User: The target is a ribbon-helix-helix domain-containing protein from Hyphomicrobiales, possibly just one domain of it: MTVKRSLSIRGHRTSITLEEAFWRRLNALARERSITTAELVAEIDGARDAKVNLSSALRVHLLEEALERQKDESGSRDRDPL

The starting design is a 78-residue minibinder: SSENEEVIREAARGDKRLARRVLRKLGEMPQFSREMVERLIEAVDRMEPEEKLYALFELLGEALGPEFEEILREAMEE

This is the structural model for those sequences.
């Protein structure tokens, strides 16, 4: 189910539509980084190619984060300790 | 459903060819751009072979539901 929310992004009210699961992950990630969700969105918005849809950039960022988190959990394997 | 969870686990077991096919199909959906999905594909390519894709596929399944299940079935059929 998609949810539309309005956030203030660098002084502009921006409407964003994301699936509930992506909203939950976005909010959790912002909390972990001790920033607001709007601040996290602003960072992702500022880093994206202007041609890329913001909601798409958010979805991909969260999917990349999920991969990195799972990789970190398995990262105890040392390939070359020396 | 438990059948879908099993399919997701099997697909997530680290077959990178399957993962790339799934992600390319994702890039055809209006919710994603192909350019952004290519970043995901690059991230998968950098993973070690034994690293798992559970978190990626579980988030996609949770977010997209039946639409992701269809994509996964199609990708598994080659």

How does it sit on the target?

Expert: Its third and fourth helices and neighboring loops form the interface. Binder Phe32, Leu40, Leu56, Leu59 and Leu60 gather around target Leu63, on a hydrophobic helical face that includes target Val60 and Leu67. Around this patch, binder Gln31, Ser33 and Lys52 make backbone hydrogen bonds to target Arg59, Ser56 and Gln70, respectively. All structures, and all gains, losses or ties in binding, are computed rather than measured.

User: Each round changes binder residues in the reference, the best design so far. What does p.Phe32Gln/p.Leu40Gly do?

Expert: Predicted affinity decreases sharply. In the reference, Phe32 lies against target Arg59 and Leu63, and Leu40 against target Val60, Leu63 and Glu64. The variant has no reliable pose, plausibly because polar glutamine and tiny glycine leave that patch uncovered.

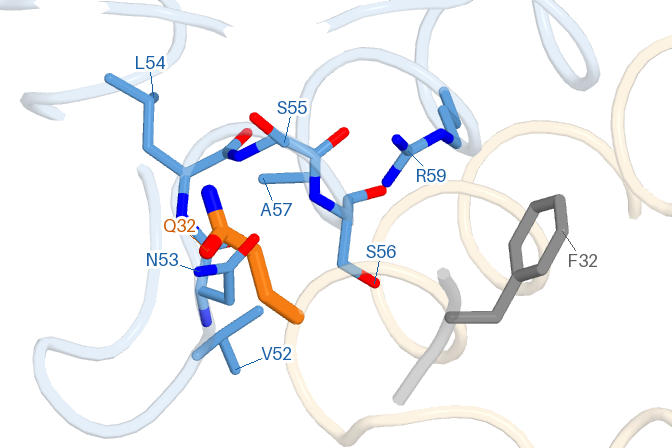
Binder p.Phe32Gln is overlaid on the reference pose, old side chain gray and new orange, with target residues including Ser56 and Arg59 in blue. In every panel, a dashed line is a polar contact in that particular model; the text goes by what most predictions agree on, which may be fewer bonds.

User: What about p.Tyr54Trp/p.Leu59Val?

Expert: It comes out far behind in the prediction, with no dependable placement. In helix 4, Tyr54 only grazes target Gln70, whereas Leu59 nestles among target Ala21, Phe22, Arg25 and Leu63. Shorter valine may fail to fill that space, though the bulky tryptophan could also contribute.

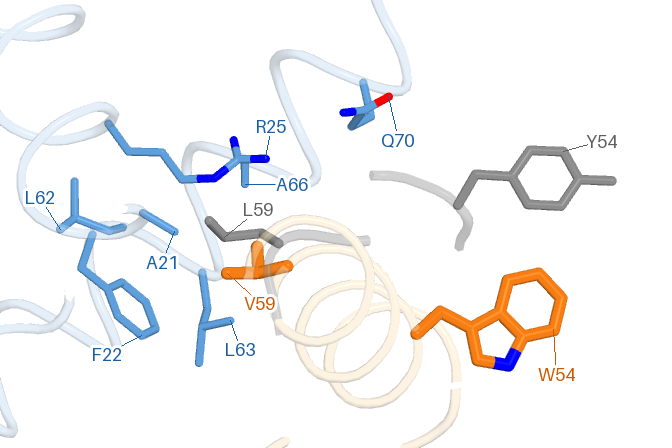
Binder p.Tyr54Trp/p.Leu59Val appears with target Ala21, Phe22, Arg25, Leu63 and Gln70.

User: And p.Ser33Asp/p.Arg39Thr/p.Leu40Arg/p.Val44Thr?

Expert: This is expected to hurt badly, and the new contacts are uncertain. Arg39 gives up its salt bridge to target Glu64, while Val44, lightly touching target Leu67, turns polar. Arginine at 40 would bring charge onto the hydrophobic patch, a plausible but unisolated cause.

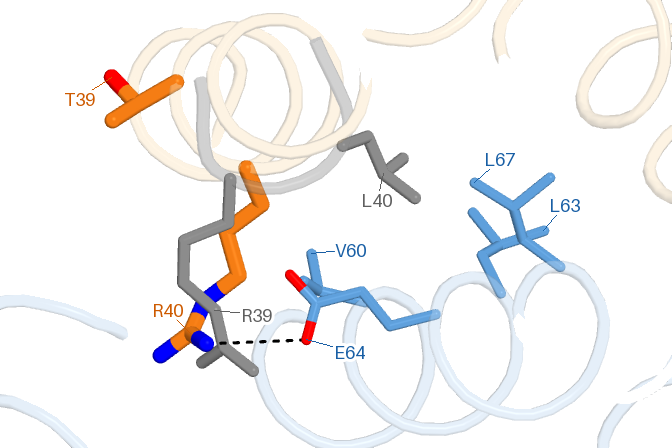
Binder p.Arg39Thr/p.Leu40Arg appears with target Val60, Leu63, Glu64 and Leu67.

User: How does p.Ser33Pro/p.Glu48Pro/p.Lys52Pro/p.Leu56Val fare?

Expert: It is predicted to bind far worse and finds no convincing pose. Glu48 has no lasting contact, but prolines at 33 and 52 may distort the loops that hydrogen-bond to target Ser56 and Gln70. Valine also has less reach than Leu56, which rests on target Leu63 and Leu67.

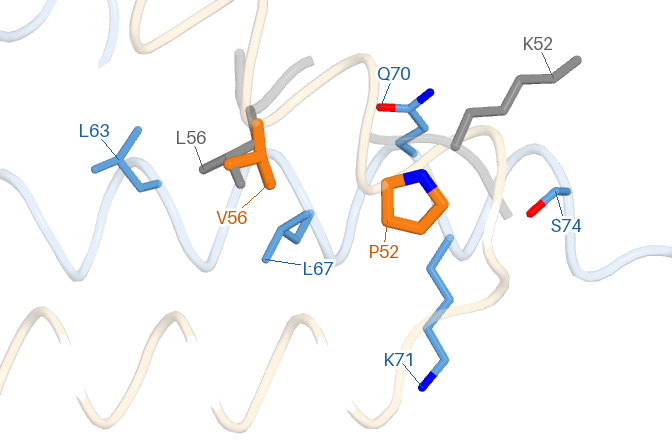
Binder p.Lys52Pro/p.Leu56Val is overlaid on the reference pose near target Leu63, Leu67 and Gln70.

User: What happens with p.Ser33Ile/p.Glu48Asp/p.Glu50Leu/p.Leu56Gln?

Expert: By the score it is greatly inferior, and its placement is unresolved. Loop residues Glu48 and Glu50 make no steady contact, so suspicion falls on polar glutamine facing target Leu63 and Leu67, or branched isoleucine beside target Ser56.

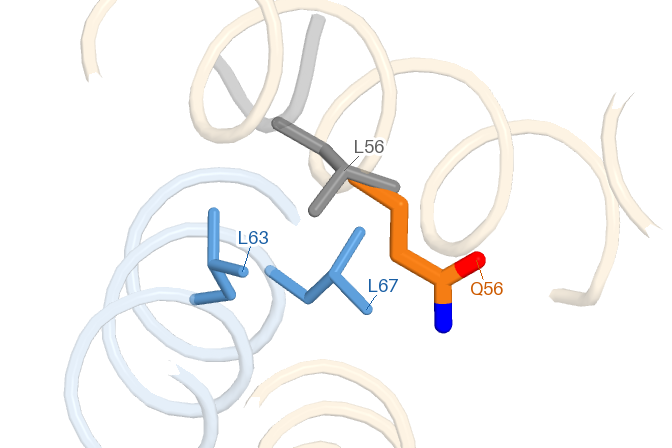
Binder p.Leu56Gln is overlaid on the reference pose near target Leu63 and Leu67.

User: What about p.Met36Glu/p.Leu53His?

Expert: Predicted affinity increases, and both substitutions enter the reference. In helix 3, Met36 touches target Val52, Ala57 and Val60; glutamate keeps the valine contacts, presumably through its methylene groups. His53 brushes target Leu67 and Gln70 just as leucine does. Polar groups may suit these margins, but the contacts do not explain the gain.

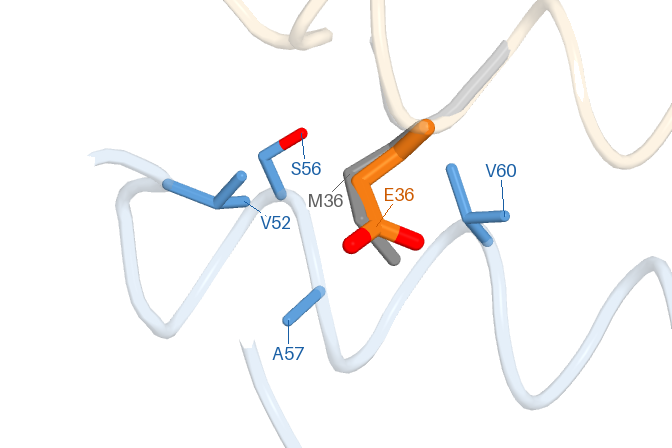
Binder p.Met36Glu appears with target Val52, Ser56, Ala57 and Val60.

User: And p.Glu51Ile/p.Leu64Asp?

Expert: The pair falls far behind in the prediction, without a trustworthy pose. In this reference, Glu51 skims target Lys71 and Leu64 leans on target Glu19. Aspartate at 64 could repel that glutamate.

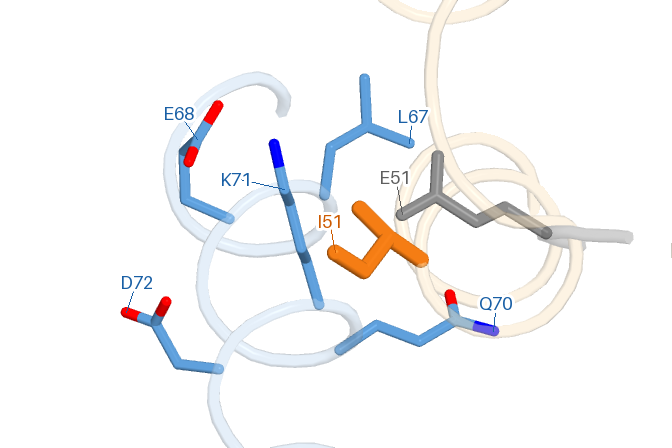
Binder p.Glu51Ile is overlaid on the reference pose near target Gln70 and Lys71.

User: What does p.Ser33Val/p.Leu56Val do?

Expert: It is expected to hurt greatly, and no clear binding arrangement emerges. Ser33 touches target Val52 and hydrogen-bonds to target Ser56, while Leu56 meets target Leu63. Valine branches close to the backbone, which might constrain the loop at 33 and suit the helix poorly at 56.

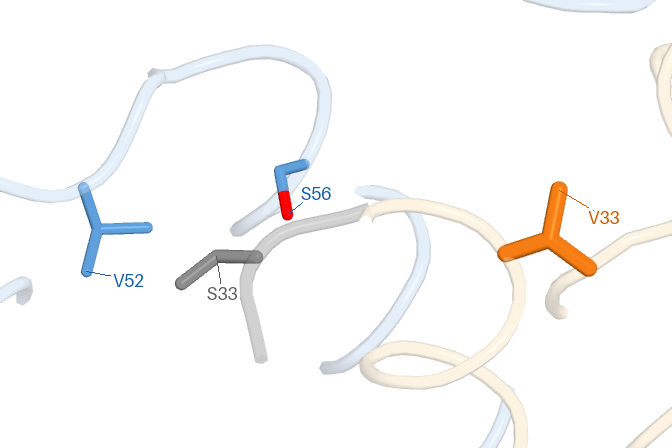
Binder p.Ser33Val is overlaid on the reference pose near target Val52 and Ser56.

User: How about p.Phe32Arg/p.Tyr54Arg?

Expert: Predicted affinity decreases steeply, leaving the pose in doubt. Tyr54 has little contact to lose. Replacing Phe32, however, removes a ring from target Leu63 and would put positive charge beside target Arg59, a likely mismatch.

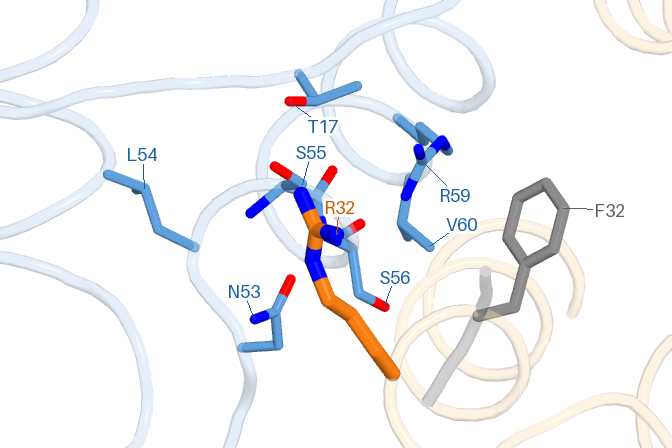
Binder p.Phe32Arg is overlaid on the reference pose near target Ser56, Arg59 and Val60.

User: And p.Phe32Thr/p.Lys52Tyr?

Expert: This variant is far inferior by the score and cannot be placed reliably. Lys52 bonds to target Gln70 through the backbone, which tyrosine could in principle preserve. Threonine, like glutamine and arginine, probably cannot replace the broad nonpolar face of Phe32.

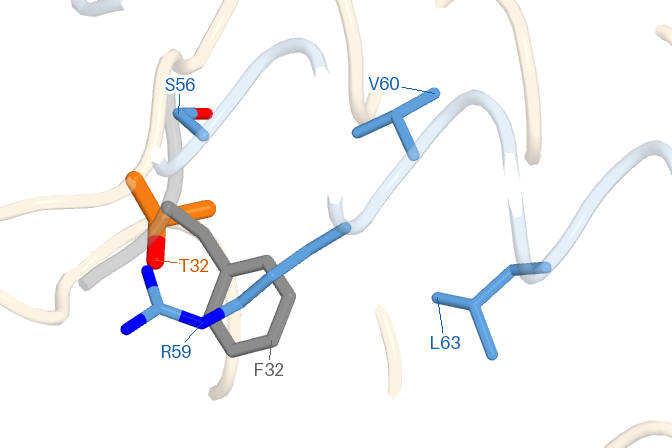
Binder p.Phe32Thr appears with target Ser56, Arg59, Val60 and Leu63.

User: What comes of p.Leu40Tyr/p.Glu62Gly?

Expert: It is predicted to bind much worse. Tyr40 retains target Val60 and Leu63 but loses target Glu64. Gly62 drops faint contacts with target Arg24 and Arg25 and may loosen helix 4. Glu36 gains a hydrogen bond to target Ser56 and a salt bridge to target Arg59, but the preceding loop loses contacts: Gln31 its packing against target Arg59, Phe32 its hold on target Leu63, and Ser33 its bond to target Ser56.

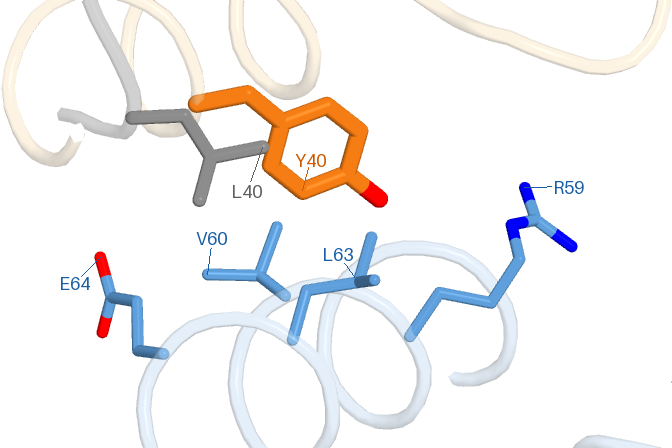
Binder p.Leu40Tyr appears with target Arg59, Val60, Leu63 and Glu64.

User: What about p.Glu36Trp/p.Leu60His?

Expert: The prediction puts it far behind, with no settled pose. Tryptophan may crowd the spot where Glu36 meets target Val52 and Val60, and histidine brings polarity to where Leu60 covers target Leu63.

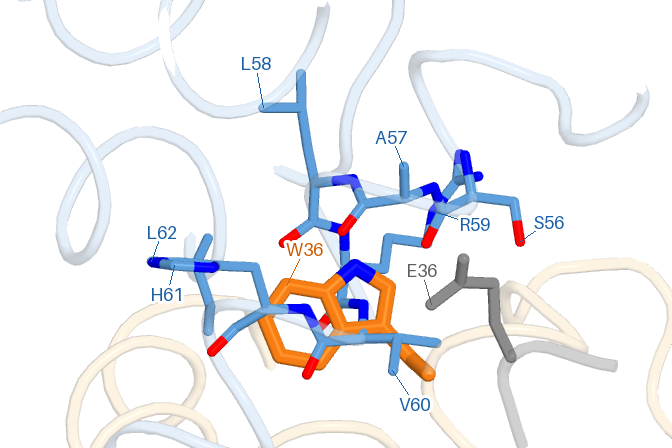
Binder p.Glu36Trp is overlaid on the reference pose near target Ser56, Ala57 and Val60.

User: How does p.Val37Trp/p.Arg39His do?

Expert: There is a large decrease in predicted affinity. Val37 hardly reaches target Val60, whereas Trp37 engages target Phe22, Arg59 and Leu63 in a shifted pose. His39 loses the salt bridge, and binder Phe32, Glu36 and Leu40 part from target Leu63, Val52 and Val60, respectively. The new ring seems to gain contacts at the expense of existing ones.

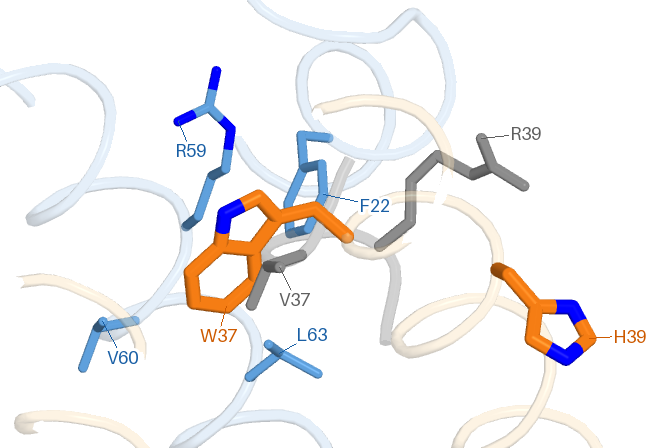
Binder p.Val37Trp/p.Arg39His appears with target Phe22, Arg59, Val60 and Leu63, the reference overlaid on the variant's pose.

User: And p.Gln31Tyr/p.Arg39Gly/p.Leu40Arg/p.His53Leu?

Expert: Together they are expected to hurt severely, and the complex is poorly defined. Tyrosine changes the side chain lying against target Arg59, and position 53 reverts to leucine. Likelier culprits are glycine weakening helix 3 and arginine again facing target Val60 and Leu63.

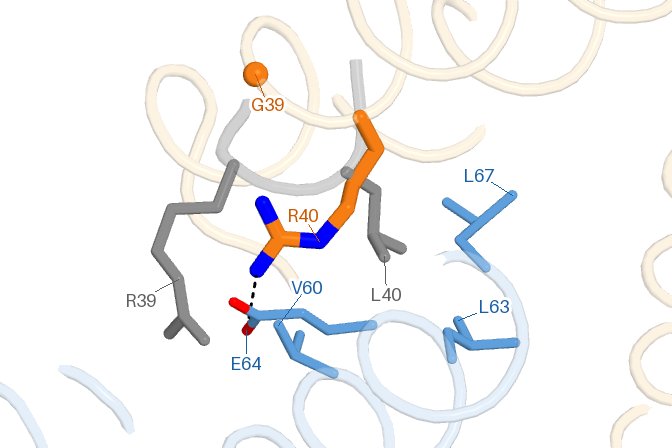
Binder p.Arg39Gly/p.Leu40Arg appears with target Val60, Leu63, Glu64 and Leu67.

User: What does p.Tyr54Asn/p.Leu56Gly do?

Expert: The result is much inferior by the score. Gly56 only grazes target Leu63, Ala66 and Leu67, probably leaving a hollow where leucine sits in the reference. Asn54 and Ala55 both lose target Gln70. New contacts from Glu36 to target Ser56 and Ala57 evidently do not compensate.

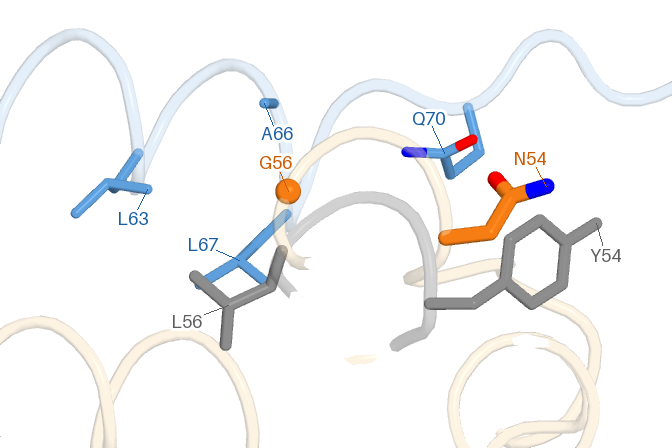
Binder p.Tyr54Asn/p.Leu56Gly appears with target Leu63, Ala66, Leu67 and Gln70.

User: How about p.Glu35Val/p.Glu36Phe?

Expert: It is predicted to bind worse. Val35 removes a like charge near target Asp49, and Phe36 adds contact with target Ala57, yet Ser33 loses its hydrogen bond to target Ser56. The ring may disturb that neighboring loop.

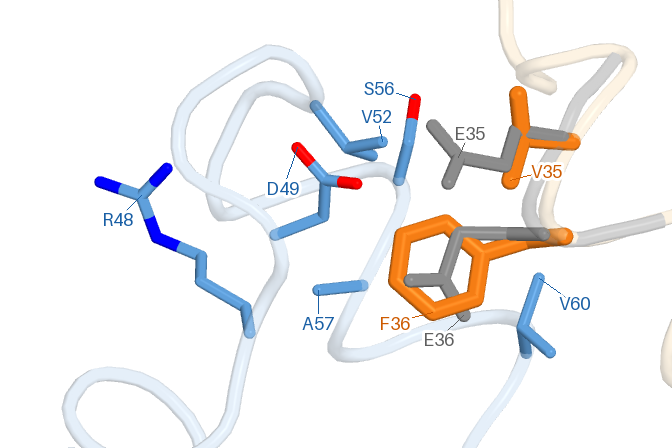
Binder p.Glu35Val/p.Glu36Phe appears with target Asp49, Val52, Ser56, Ala57 and Val60.

User: And p.Gly27Ala/p.Gln31Asp/p.Ser33Asp/p.Leu56Phe?

Expert: This comes out ahead in the prediction, and all four join the reference. Where Leu56 meets only target Leu63, Phe56 spans target Leu63, Ala66 and Leu67, while Val44 and His53 also settle against target Leu67. Ala27, in helix 2, makes no steady contact. Both aspartates preserve their positions' backbone hydrogen bonds, although Asp31 loses packing against target Arg59 and approaches the like charge of target Glu19.

Elsewhere, Arg39 loses its salt bridge, Leu40 its contact with target Leu63, and Ala55 its hydrogen bond to target Gln70. Broader hydrophobic coverage plausibly outweighs these losses, but no substitution can be credited alone.

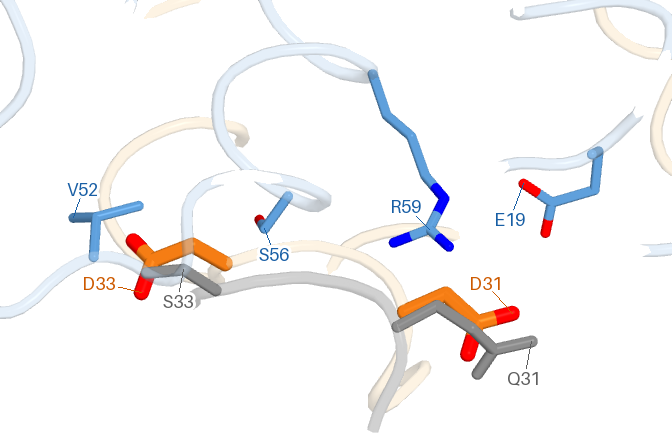
Binder p.Gln31Asp/p.Ser33Asp appears with target Glu19, Val52, Ser56 and Arg59.

User: What happens with p.Val7Leu/p.Ala55Ser?

Expert: Predicted affinity is about unchanged, so the reference stays. Position 7, in helix 1, has no steady target contact, and Ser55 rests on target Ala66 as alanine does. Glu51 gains a hydrogen bond to target Gln70 while Glu62 loses a salt bridge to target Arg24, perhaps an even trade.

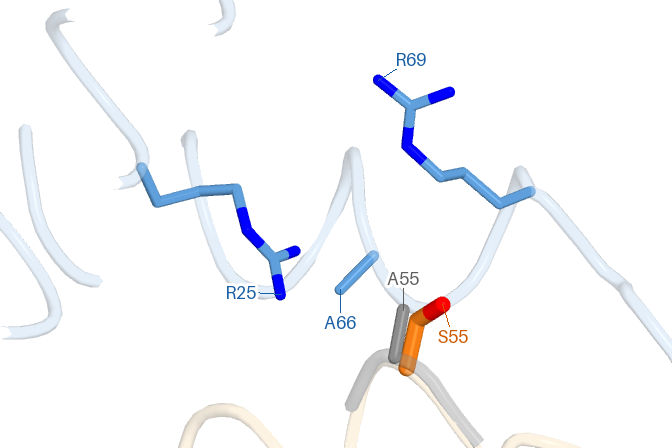
Binder p.Ala55Ser appears with target Arg25, Ala66 and Arg69.

User: And p.Glu5Ser/p.Ala55Ser?

Expert: It comes out roughly level in the prediction and is not carried forward. Position 5 lies outside the interface, and Ser55 again touches target Ala66, suggesting that either small side chain fits.

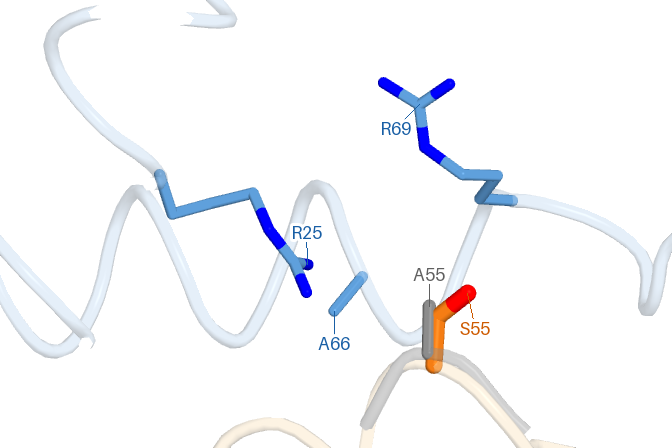
Binder p.Ala55Ser is drawn beside target Arg25, Ala66 and Arg69.

User: Which design is best overall?

Expert: The one carrying p.Gly27Ala/p.Gln31Asp/p.Ser33Asp/p.Met36Glu/p.Leu53His/p.Leu56Phe, which has a confidently modelled interface and is predicted to bind far better than the start: SSENEEVIREAARGDKRLARRVLRKLAEMPDFDREEVERLIEAVDRMEPEEKHYAFFELLGEALGPEFEEILREAMEE

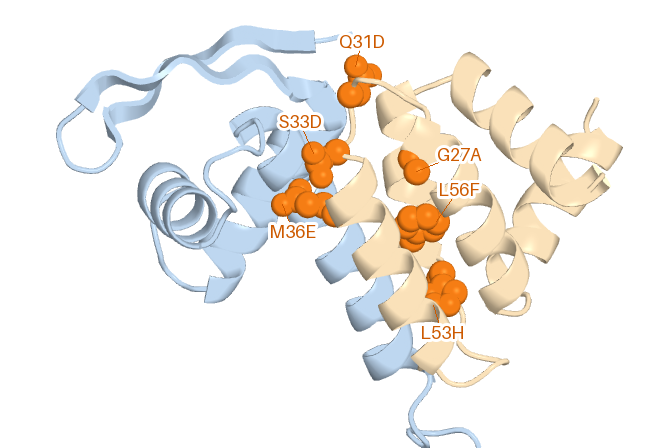
The whole final complex shows the target in pale blue, the binder in pale orange, and side chains differing from the start as orange spheres.

User: What does this target want from a binder?

Expert: The predictions favor hydrophobic cover over target Val60, Leu63, Ala66 and Leu67, though every round combines substitutions, so individual preferences are inferred. The binder supplies that cover mainly with aromatic rings at 32 and 56 and leucines at 40, 59 and 60, supported by Val44 and Met47. Leu59 also reaches the target helix bearing Phe22.

At the rim, they favor keeping the backbone hydrogen bonds from binder positions 31, 33 and 52. Aspartate is accommodated at 31 and 33, glutamate at 36, histidine at 53, and alanine or serine at 55. The Arg39 salt bridge appears dispensable.

They disfavor smaller or polar residues in the hydrophobic cluster, prolines in the contacting loops, large rings at binder positions 36, 37 or 40, and an acid at 64 beside target Glu19. Added contacts are not expected to help when they displace the binder loop around Phe32.